# Substitutions in a nanobody against UPF0235 protein MBHS_01059

Target, UPF0235 protein MBHS_01059 from Candidatus Venteria ishoeyi (possibly one domain of it): MLLQVQIQPRASRDEIVGEIATEQGPRLKIRITAPPIDGKANAHLRKLLAKIFGIAKTRIHIINGETSRNKRLRICAPKKLPEDIQKE

Starting binder, a nanobody (VHH): QVQLQESGGGLVAAGGSLRLSCAASGNTNRIIIYGWYRQAPGKERELVASIFLAGMTDYADSVKGRFTISRDNAKNTVYLAMASLKPEDTAVYYCAARGLERASDDGGGLKVIYYWGQGTQVTVSS

Predicted complex (target, then binder):
Amino acid sequence: MLLQVQIQPRASRDEIVGEIATEQGPRLKIRITAPPIDGKANAHLRKLLAKIFGIAKTRIHIINGETSRNKRLRICAPKKLPEDIQKE
Amino acid sequence: QVQLQESGGGLVAAGGSLRLSCAASGNTNRIIIYGWYRQAPGKERELVASIFLAGMTDYADSVKGRFTISRDNAKNTVYLAMASLKPEDTAVYYCAARGLERASDDGGGLKVIYYWGQGTQVTVSS
């Protein structure tokens, strides 16, 4: 699955804001607390999305926009529920 | 809290169609992902389709091109349109939702809360 996002780093808290319209089409706007330096924003984004999708971070790849606030990600969803989700 | 109620299951001949509905009620404003899962006898529950905030969708390979997930935000309802049904599609189908909550009252990190419906049986006869 391809996901387009726009990140806002240095936010006071992590937040999924919602869809925004852009010239490149809709993007999911996401606020993150991490600074926009040394890959910290990318690592934080991957960790946050991994939690939201219930998958390992290794299934989330930034395929475009590594150094940009506008990013495209590939998300490789598992075929089965994660074991911790199934307990609920 | 969120409650999910499935409907639309039943018995259908191979090649036929069904449309499942999932009505969400309660505090649905924080839901970011709806999904349909299925569990066949003796098998683990598996993802069938999901729909995200902003309308992005994902499908299991086994149903791609035959099943369509959609939602009506005004009615807080998610649908699974199933076409070209096969006996292998026989399962209990569950609606699921993932919501976000703060982990603590002081504005800590986000916690994902999972909600499940009770399930609806789909049986495809050969």

Residues are numbered sequentially along each chain as shown, not by an antibody scheme. Both the complexes and the binding outcomes are computed from models of target and binder; neither has been measured.

The modelled site on the target is largely greasy, with charge at its edges. One helix offers Leu48, Lys51, Ile52 and Phe53. Strands supply Met1, Leu3, Ile16 and Leu28, and the segment from Lys79 to Ile85 adds Leu81, Pro82 and the acidic Asp84. A loop carries Arg13 and Asp14.

In the starting model, the nanobody's CDR2 covers the strands: Phe52 rests against target Met1 and Phe53, Leu53 against Leu28, and Met56 against Leu3. CDR3 reaches the helix and the Arg13–Asp14 loop, while framework residues Tyr37, Arg45 and Trp116 lie on target Leu81. Each round below is compared with the current lead, which at first is the starting binder.

## Round 1: L110E

The substitution L110E, in CDR3, is inferior to the starting binder by the score, so the lead is unchanged. Leu110 packs against target Asp14, and its backbone hydrogen-bonds to target Lys51. The model does not place Glu110 with confidence. A likely reason is that an acidic side chain is poorly suited to a spot beside acidic Asp14.

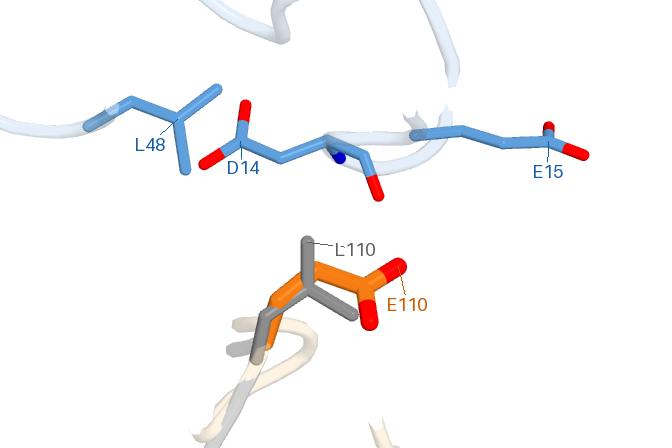
Close-up of L110E, with the old side chain gray, the new one orange, and target residues Asp14, Glu15 and Leu48 blue. Dashes in these pictures mark polar contacts in a single prediction; the text counts only contacts that most of the models share.

## Round 2: R102Y

R102Y, also in CDR3, is predicted to be neutral, and the lead stays as it was. Arg102 lies against target Arg13, a like charge, while its side chain hydrogen-bonds to the backbone of Asp14. Tyr102 instead packs on target Glu15 and hydrogen-bonds to the backbone of Ile16. Binder Leu100 loses its contact with target Ile52, and Leu110 its contact with Asp14. Perhaps relief from the like charge is offset by these losses.

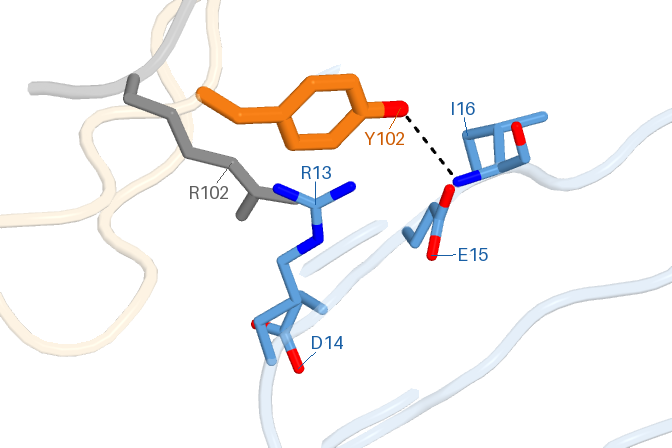
Close-up of R102Y, with target residues Arg13, Asp14, Glu15 and Ile16.

## Round 3: F52P

Replacing the CDR2 phenylalanine by proline, F52P, is expected to reduce affinity, and it is not kept. Phe52 sets an aromatic ring against target Met1 and Phe53. Pro52 has no reliable position in the model. Proline is smaller and not aromatic, so it probably cannot replace that greasy contact.

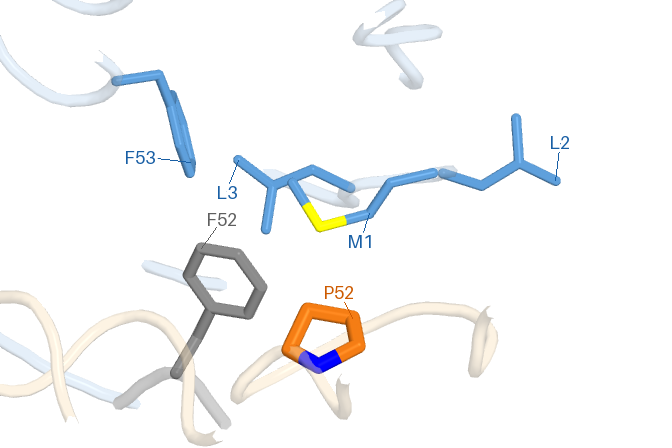
Close-up of F52P, with target residues Met1, Leu2, Leu3 and Phe53.

## Round 4: I32R/L110E

The pair I32R/L110E has a negative predicted effect, and the starting binder remains the lead. Ile32, in CDR1, packs on target Ile52; Leu110 has the Asp14 and Lys51 contacts described above. Neither new side chain is confidently placed. L110E is already inferior alone, so the share due to I32R cannot be read from this pair, although a charged arginine is an unlikely match for greasy Ile52.

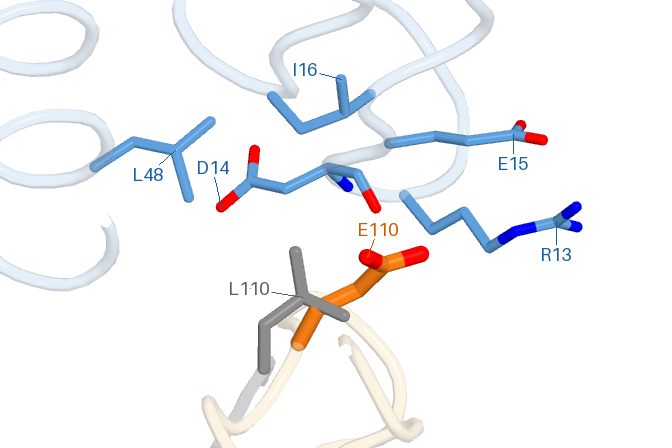
Close-up of L110E from this pair, with target residues Arg13, Asp14, Glu15, Ile16 and Leu48.

## Round 5: I32L/L110F

I32L/L110F is inferior by the score, and neither substitution is carried forward. Both replacements are hydrophobic, yet the model is unsure of Leu32 and Phe110 alike, leaving the contacts with target Ile52, Asp14 and Lys51 unsupported. Greasiness alone evidently does not secure a good result here; the larger ring at position 110 may fit poorly, but the pair does not show which change matters.

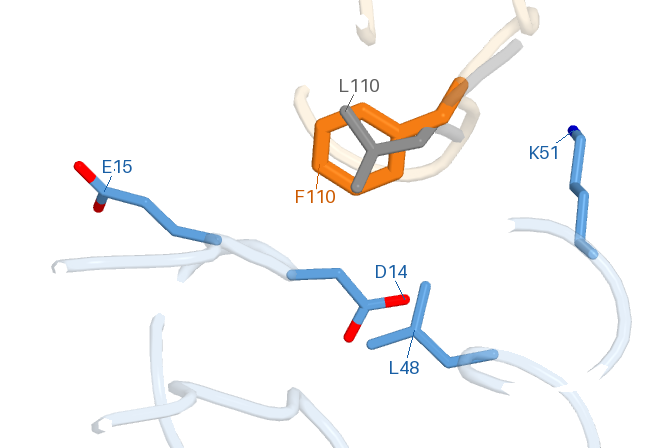
Close-up of L110F, with target residues Asp14, Glu15, Leu48 and Lys51.

## Round 6: L53D/L110Y

With L53D/L110Y, affinity is again expected to fall, and the lead holds. Leu53, in CDR2, packs on target Leu28, a purely hydrophobic contact. Asp53 would bring a negative charge to that leucine, a plausible penalty. Tyr110 is bulkier and more polar than the leucine it replaces. Neither newcomer is placed with confidence, and their effects cannot be separated.

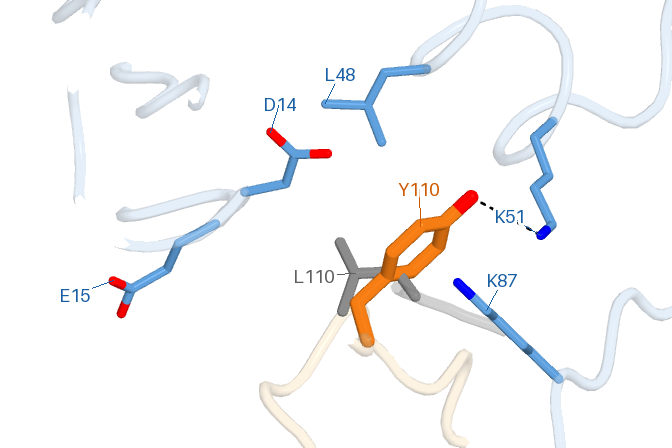
Close-up of L110Y, with target residues Asp14, Glu15, Leu48, Lys51 and Lys87.

## Round 7: I32L/R98G/L110A

The triple substitution I32L/R98G/L110A is inferior by the score and is set aside. In the lead, the side chain of CDR3 residue Arg98 hydrogen-bonds to the backbone of target Ile52 and Phe53. Glycine has no side chain to do this, and alanine at 110 offers less surface than leucine. Those losses fit the outcome, but none of the three positions is confidently modelled after the change, and the blame cannot be divided.

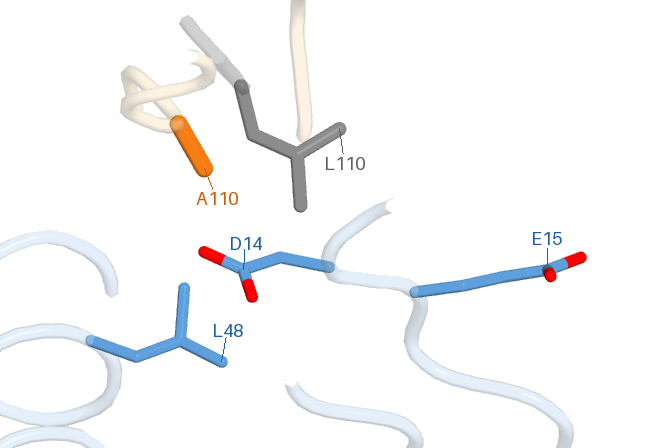
Close-up of L110A, with target residues Asp14, Glu15 and Leu48.

## Round 8: M56V

M56V, in CDR2, is superior by the score and becomes the current lead. Met56 packs on target Leu3, whereas the shorter Val56 packs on target Met1. The position stays hydrophobic throughout. Elsewhere, binder Tyr114 loses its contact with target Ile85. One greasy contact gained for two lost does not explain the improvement.

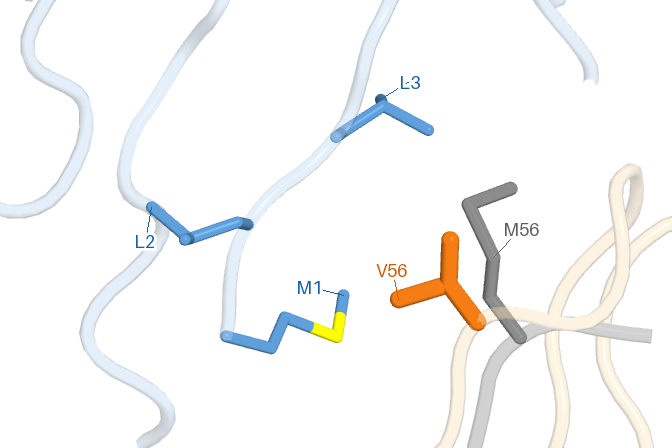
Close-up of M56V, with target residues Met1, Leu2 and Leu3.

## Round 9: A54I/G108P/Y114W

For A54I/G108P/Y114W the predicted effect is positive, and all three substitutions join the lead. In CDR2, Ala54 touches only target Glu19, while Ile54 reaches Leu28 as well. In CDR3, Gly108 has no steady contact; Pro108 packs on Arg13 and forms a backbone-to-backbone hydrogen bond with Asp14. Tyr114 has only marginal contacts, and Trp114 packs on Leu81, Pro82 and Ile85. Meanwhile, binder Asp58 loses Met1, and Arg98 loses its bond to the backbone of Ile52. Added hydrophobic surface may account for the gain, but the three contributions are not resolved.

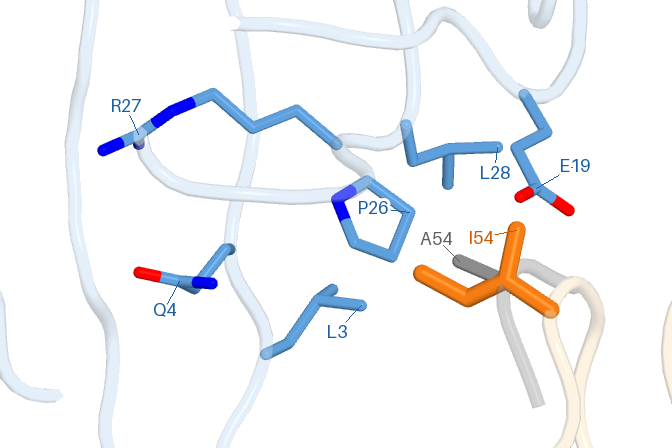
Close-up of A54I, with target residues Leu3, Gln4, Glu19, Pro26, Arg27 and Leu28.

## Round 10: L110D

L110D is far inferior to the new lead, which is retained. Here position 110 changes alone. Leu110 still packs on target Asp14 and bonds through its backbone to Lys51, and Asp110 cannot be placed confidently. As with glutamate, a negative charge near Asp14 is a reasonable explanation.

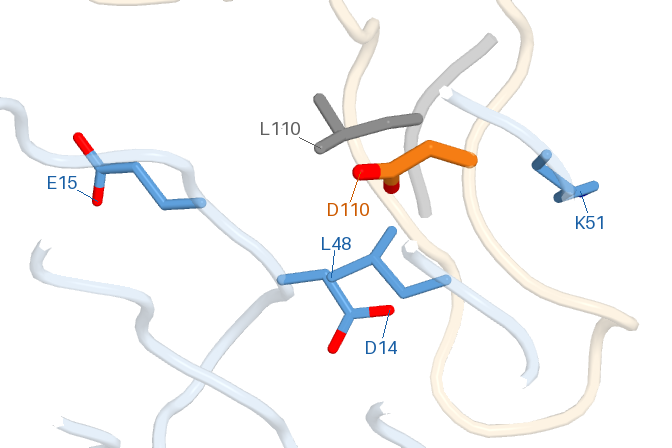
Close-up of L110D, with target residues Asp14, Glu15, Leu48 and Lys51.

## Round 11: P108Q

P108Q leaves the predicted affinity essentially unchanged, and Pro108 stays in the lead. Gln108 keeps both contacts of the proline: packing on target Arg13 and the backbone-to-backbone hydrogen bond with Asp14. Since neither contact is altered, a neutral result is unsurprising.

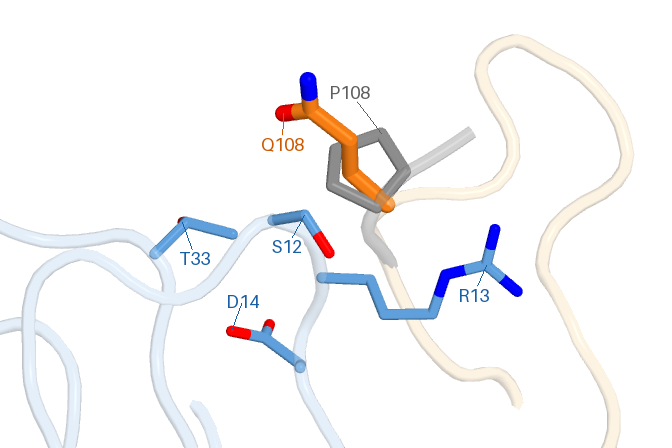
Close-up of P108Q, with target residues Ser12, Arg13, Asp14 and Thr33.

## Round 12: I32V

I32V, in CDR1, is expected to enhance affinity and is carried forward. Val32 is smaller than Ile32 and makes only slight contact with target Ile52. The gains appear in CDR2, where binder Asp58 forms a salt bridge with target Lys79 and the backbone of Tyr59 hydrogen-bonds to the same lysine. This pairing of opposite charges may be what helps, though how position 32 brings it about is not evident.

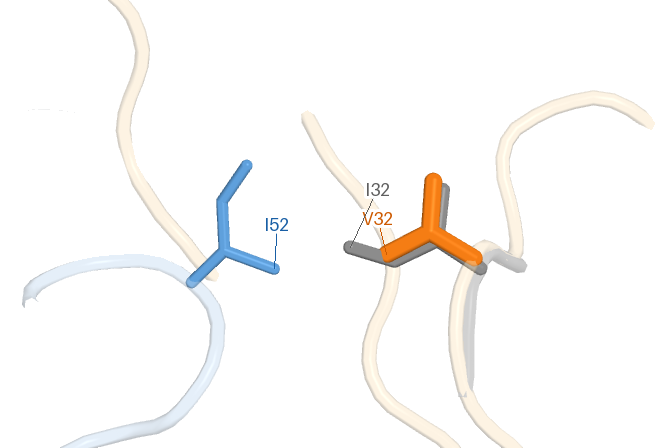
Close-up of I32V, with target residue Ile52.

## Round 13: W114T

By the score, W114T is superior to the current lead and replaces it. Thr114 keeps the packing on target Ile85 but gives up Leu81 and Pro82. Around it, binder Tyr37 gains Pro82, Asp58 regains Met1, and the side chain of Arg98 bonds to the backbone of Lys51 instead of Phe53. The Lys79 contacts of Asp58 and Tyr59 disappear. A smaller side chain might leave more room for Tyr37, but this mixed exchange does not clearly explain the result.

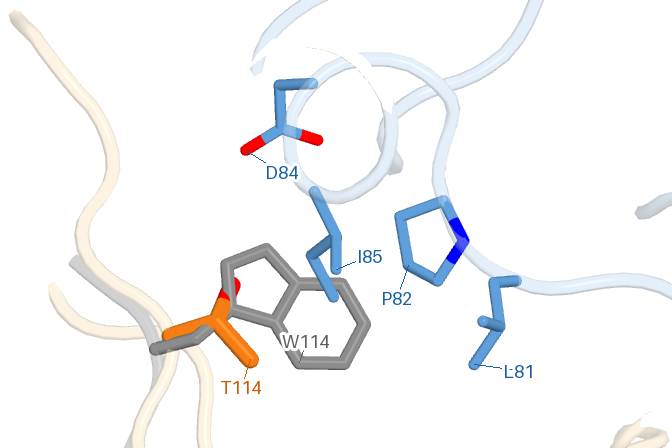
Close-up of W114T, with target residues Leu81, Pro82, Asp84 and Ile85.

## Round 14: I33L/P108R

The pair I33L/P108R has a positive predicted effect, and both substitutions enter the lead. In CDR1, Ile33 packs on target Ile52 and Phe53; Leu33 keeps only Phe53. In CDR3, Arg108 retains the backbone-to-backbone bond with Asp14, adds a side-chain hydrogen bond to the backbone of Ser12, and packs on Thr33 rather than Arg13. Binder Phe52 also gains Ile52, and Leu110 gains Leu48. The longer, polar arginine offers a plausible source of improvement, but I33L is not tested apart from it.

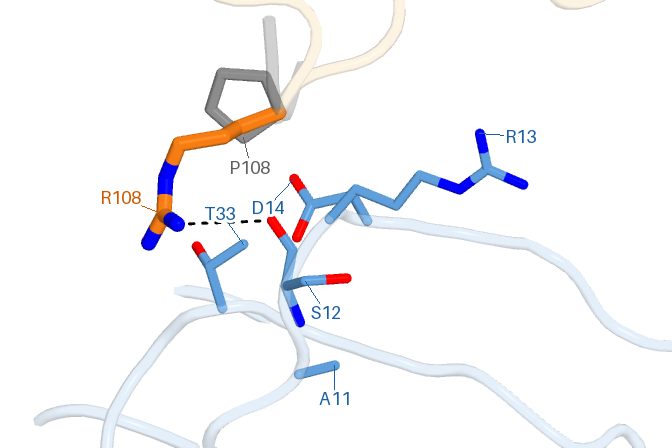
Close-up of P108R, with target residues Ala11, Ser12, Arg13, Asp14 and Thr33.

## Round 15: R98Y

R98Y is expected to reduce affinity severely, so Arg98 is kept. In the current lead, this side chain hydrogen-bonds to the backbone of target Lys51 and Ile52, packs on Pro82 and forms a salt bridge with Asp84. The model gives Tyr98 no dependable position. Tyrosine lacks the positive charge needed to pair with Asp84, which probably contributes to the loss.

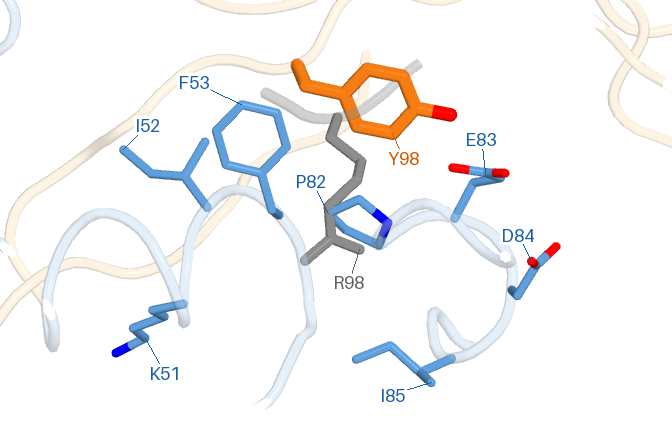
Close-up of R98Y, with target residues Lys51, Ile52, Phe53, Pro82, Glu83, Asp84 and Ile85.

## Round 16: I54F/L110H

I54F/L110H is far inferior by the score, and the lead is unaltered. Ile54 now packs on target Leu3, Glu19, Arg27 and Leu28, while Leu110 touches Asp14 and Leu48 and keeps its backbone bond to Lys51. Neither Phe54 nor His110 is modelled with confidence. The bulkier ring and the more polar histidine may each fit less well, but the pair cannot apportion the loss.

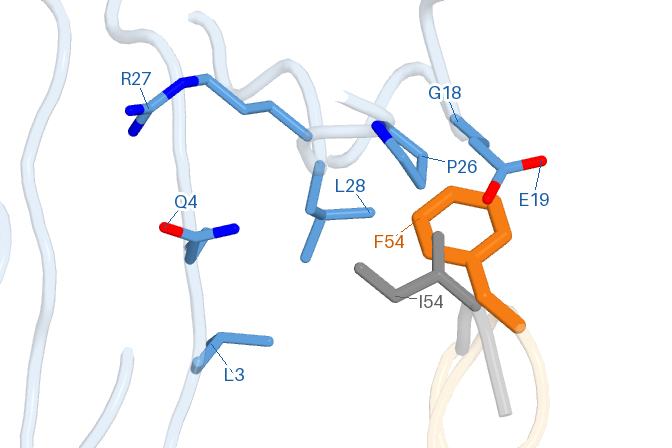
Close-up of I54F, with target residues Leu3, Gln4, Gly18, Glu19, Pro26, Arg27 and Leu28.

## Round 17: G107Q/V112L

For G107Q/V112L, both in CDR3, the predicted effect is strongly negative, and neither is adopted. Gly107 makes only slight contact with target Arg13, and Val112 packs on Lys51. Confidence is lacking for both replacements. Each is larger than the residue it replaces, so crowding is possible, but the contacts do not establish the cause.

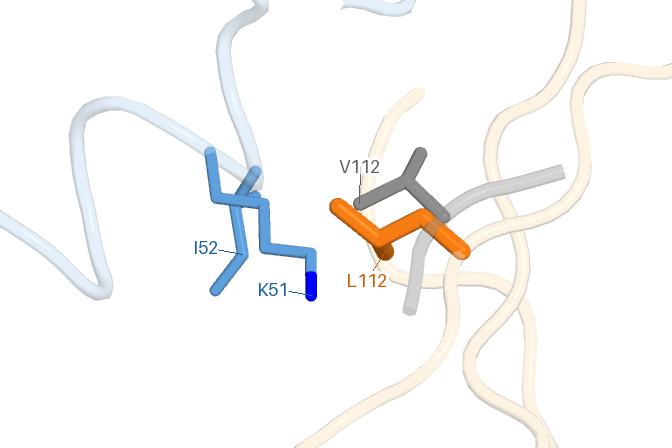
Close-up of V112L, with target residues Lys51 and Ile52.

## Round 18: D58L

D58L, in CDR2, is far inferior by the score, and Asp58 remains. Asp58 packs on target Met1 and forms a salt bridge with Lys79. Leu58 keeps Met1 and adds Ala77, but without a charge it cannot pair with the lysine. Binder Leu47 also loses its packing and backbone hydrogen bond with Lys79. New contacts from Tyr37 and Arg98 to Ile85 do not compensate; the lost charge pair is the likeliest reason.

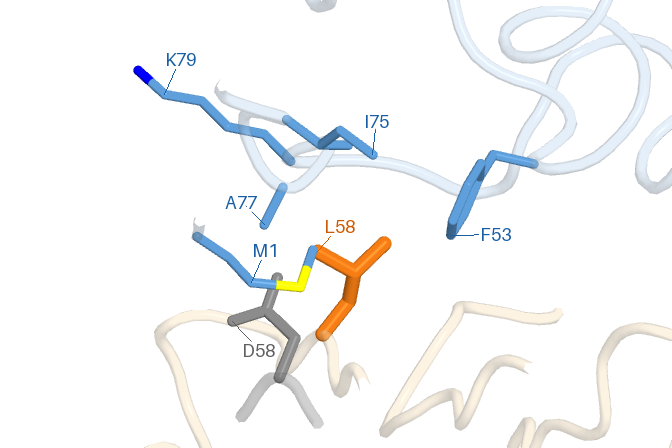
Close-up of D58L, with target residues Met1, Phe53, Ile75, Ala77 and Lys79.

## The final design

The overall best is the lead established in round 14. It carries I32V, I33L, A54I, M56V, G108R and Y114T relative to the starting binder, and is far superior to it by the score. Its interface is modelled with confidence.

Final binder: QVQLQESGGGLVAAGGSLRLSCAASGNTNRIVLYGWYRQAPGKERELVASIFLIGVTDYADSVKGRFTISRDNAKNTVYLAMASLKPEDTAVYYCAARGLERASDDGRGLKVITYWGQGTQVTVSS

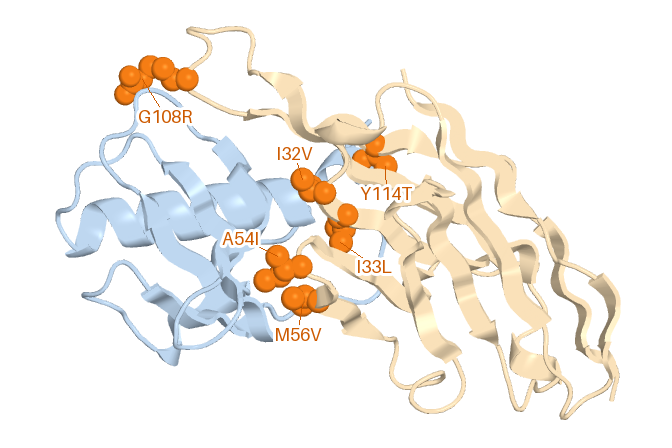
The whole final complex, with the target pale blue, the binder pale orange, and the side chains that differ from the start as orange spheres.

## What this target wants from a binder

The predictions favor a hydrophobic CDR2 over the target's strands and helix. Phe52 spans Leu3, Leu28, Ile52 and Phe53, and proline there is unfavorable. Leu53 and Ile54 share Leu28, though the tests at both positions came with other changes. Valine is preferred to methionine at 56.

Charge is favored where it meets a partner: Arg98 with Asp84, and Asp58 with Lys79. Losing either charge in a single substitution is predicted to be very costly. Arg108 suits the loop around Ser12 and Asp14, although its benefit is not separated from that of I33L. Position 102 appears tolerant, with arginine and tyrosine equivalent.

Leu110 is best left alone. Acidic replacements are unfavorable by themselves; alanine, phenylalanine, tyrosine and histidine appear only in losing combinations, so their individual effects remain uncertain. Bigger is not reliably better: valine improves on isoleucine at 32, and threonine on tryptophan at 114. Caution also extends to Gly107 and Val112, whose joint enlargement is strongly disfavored.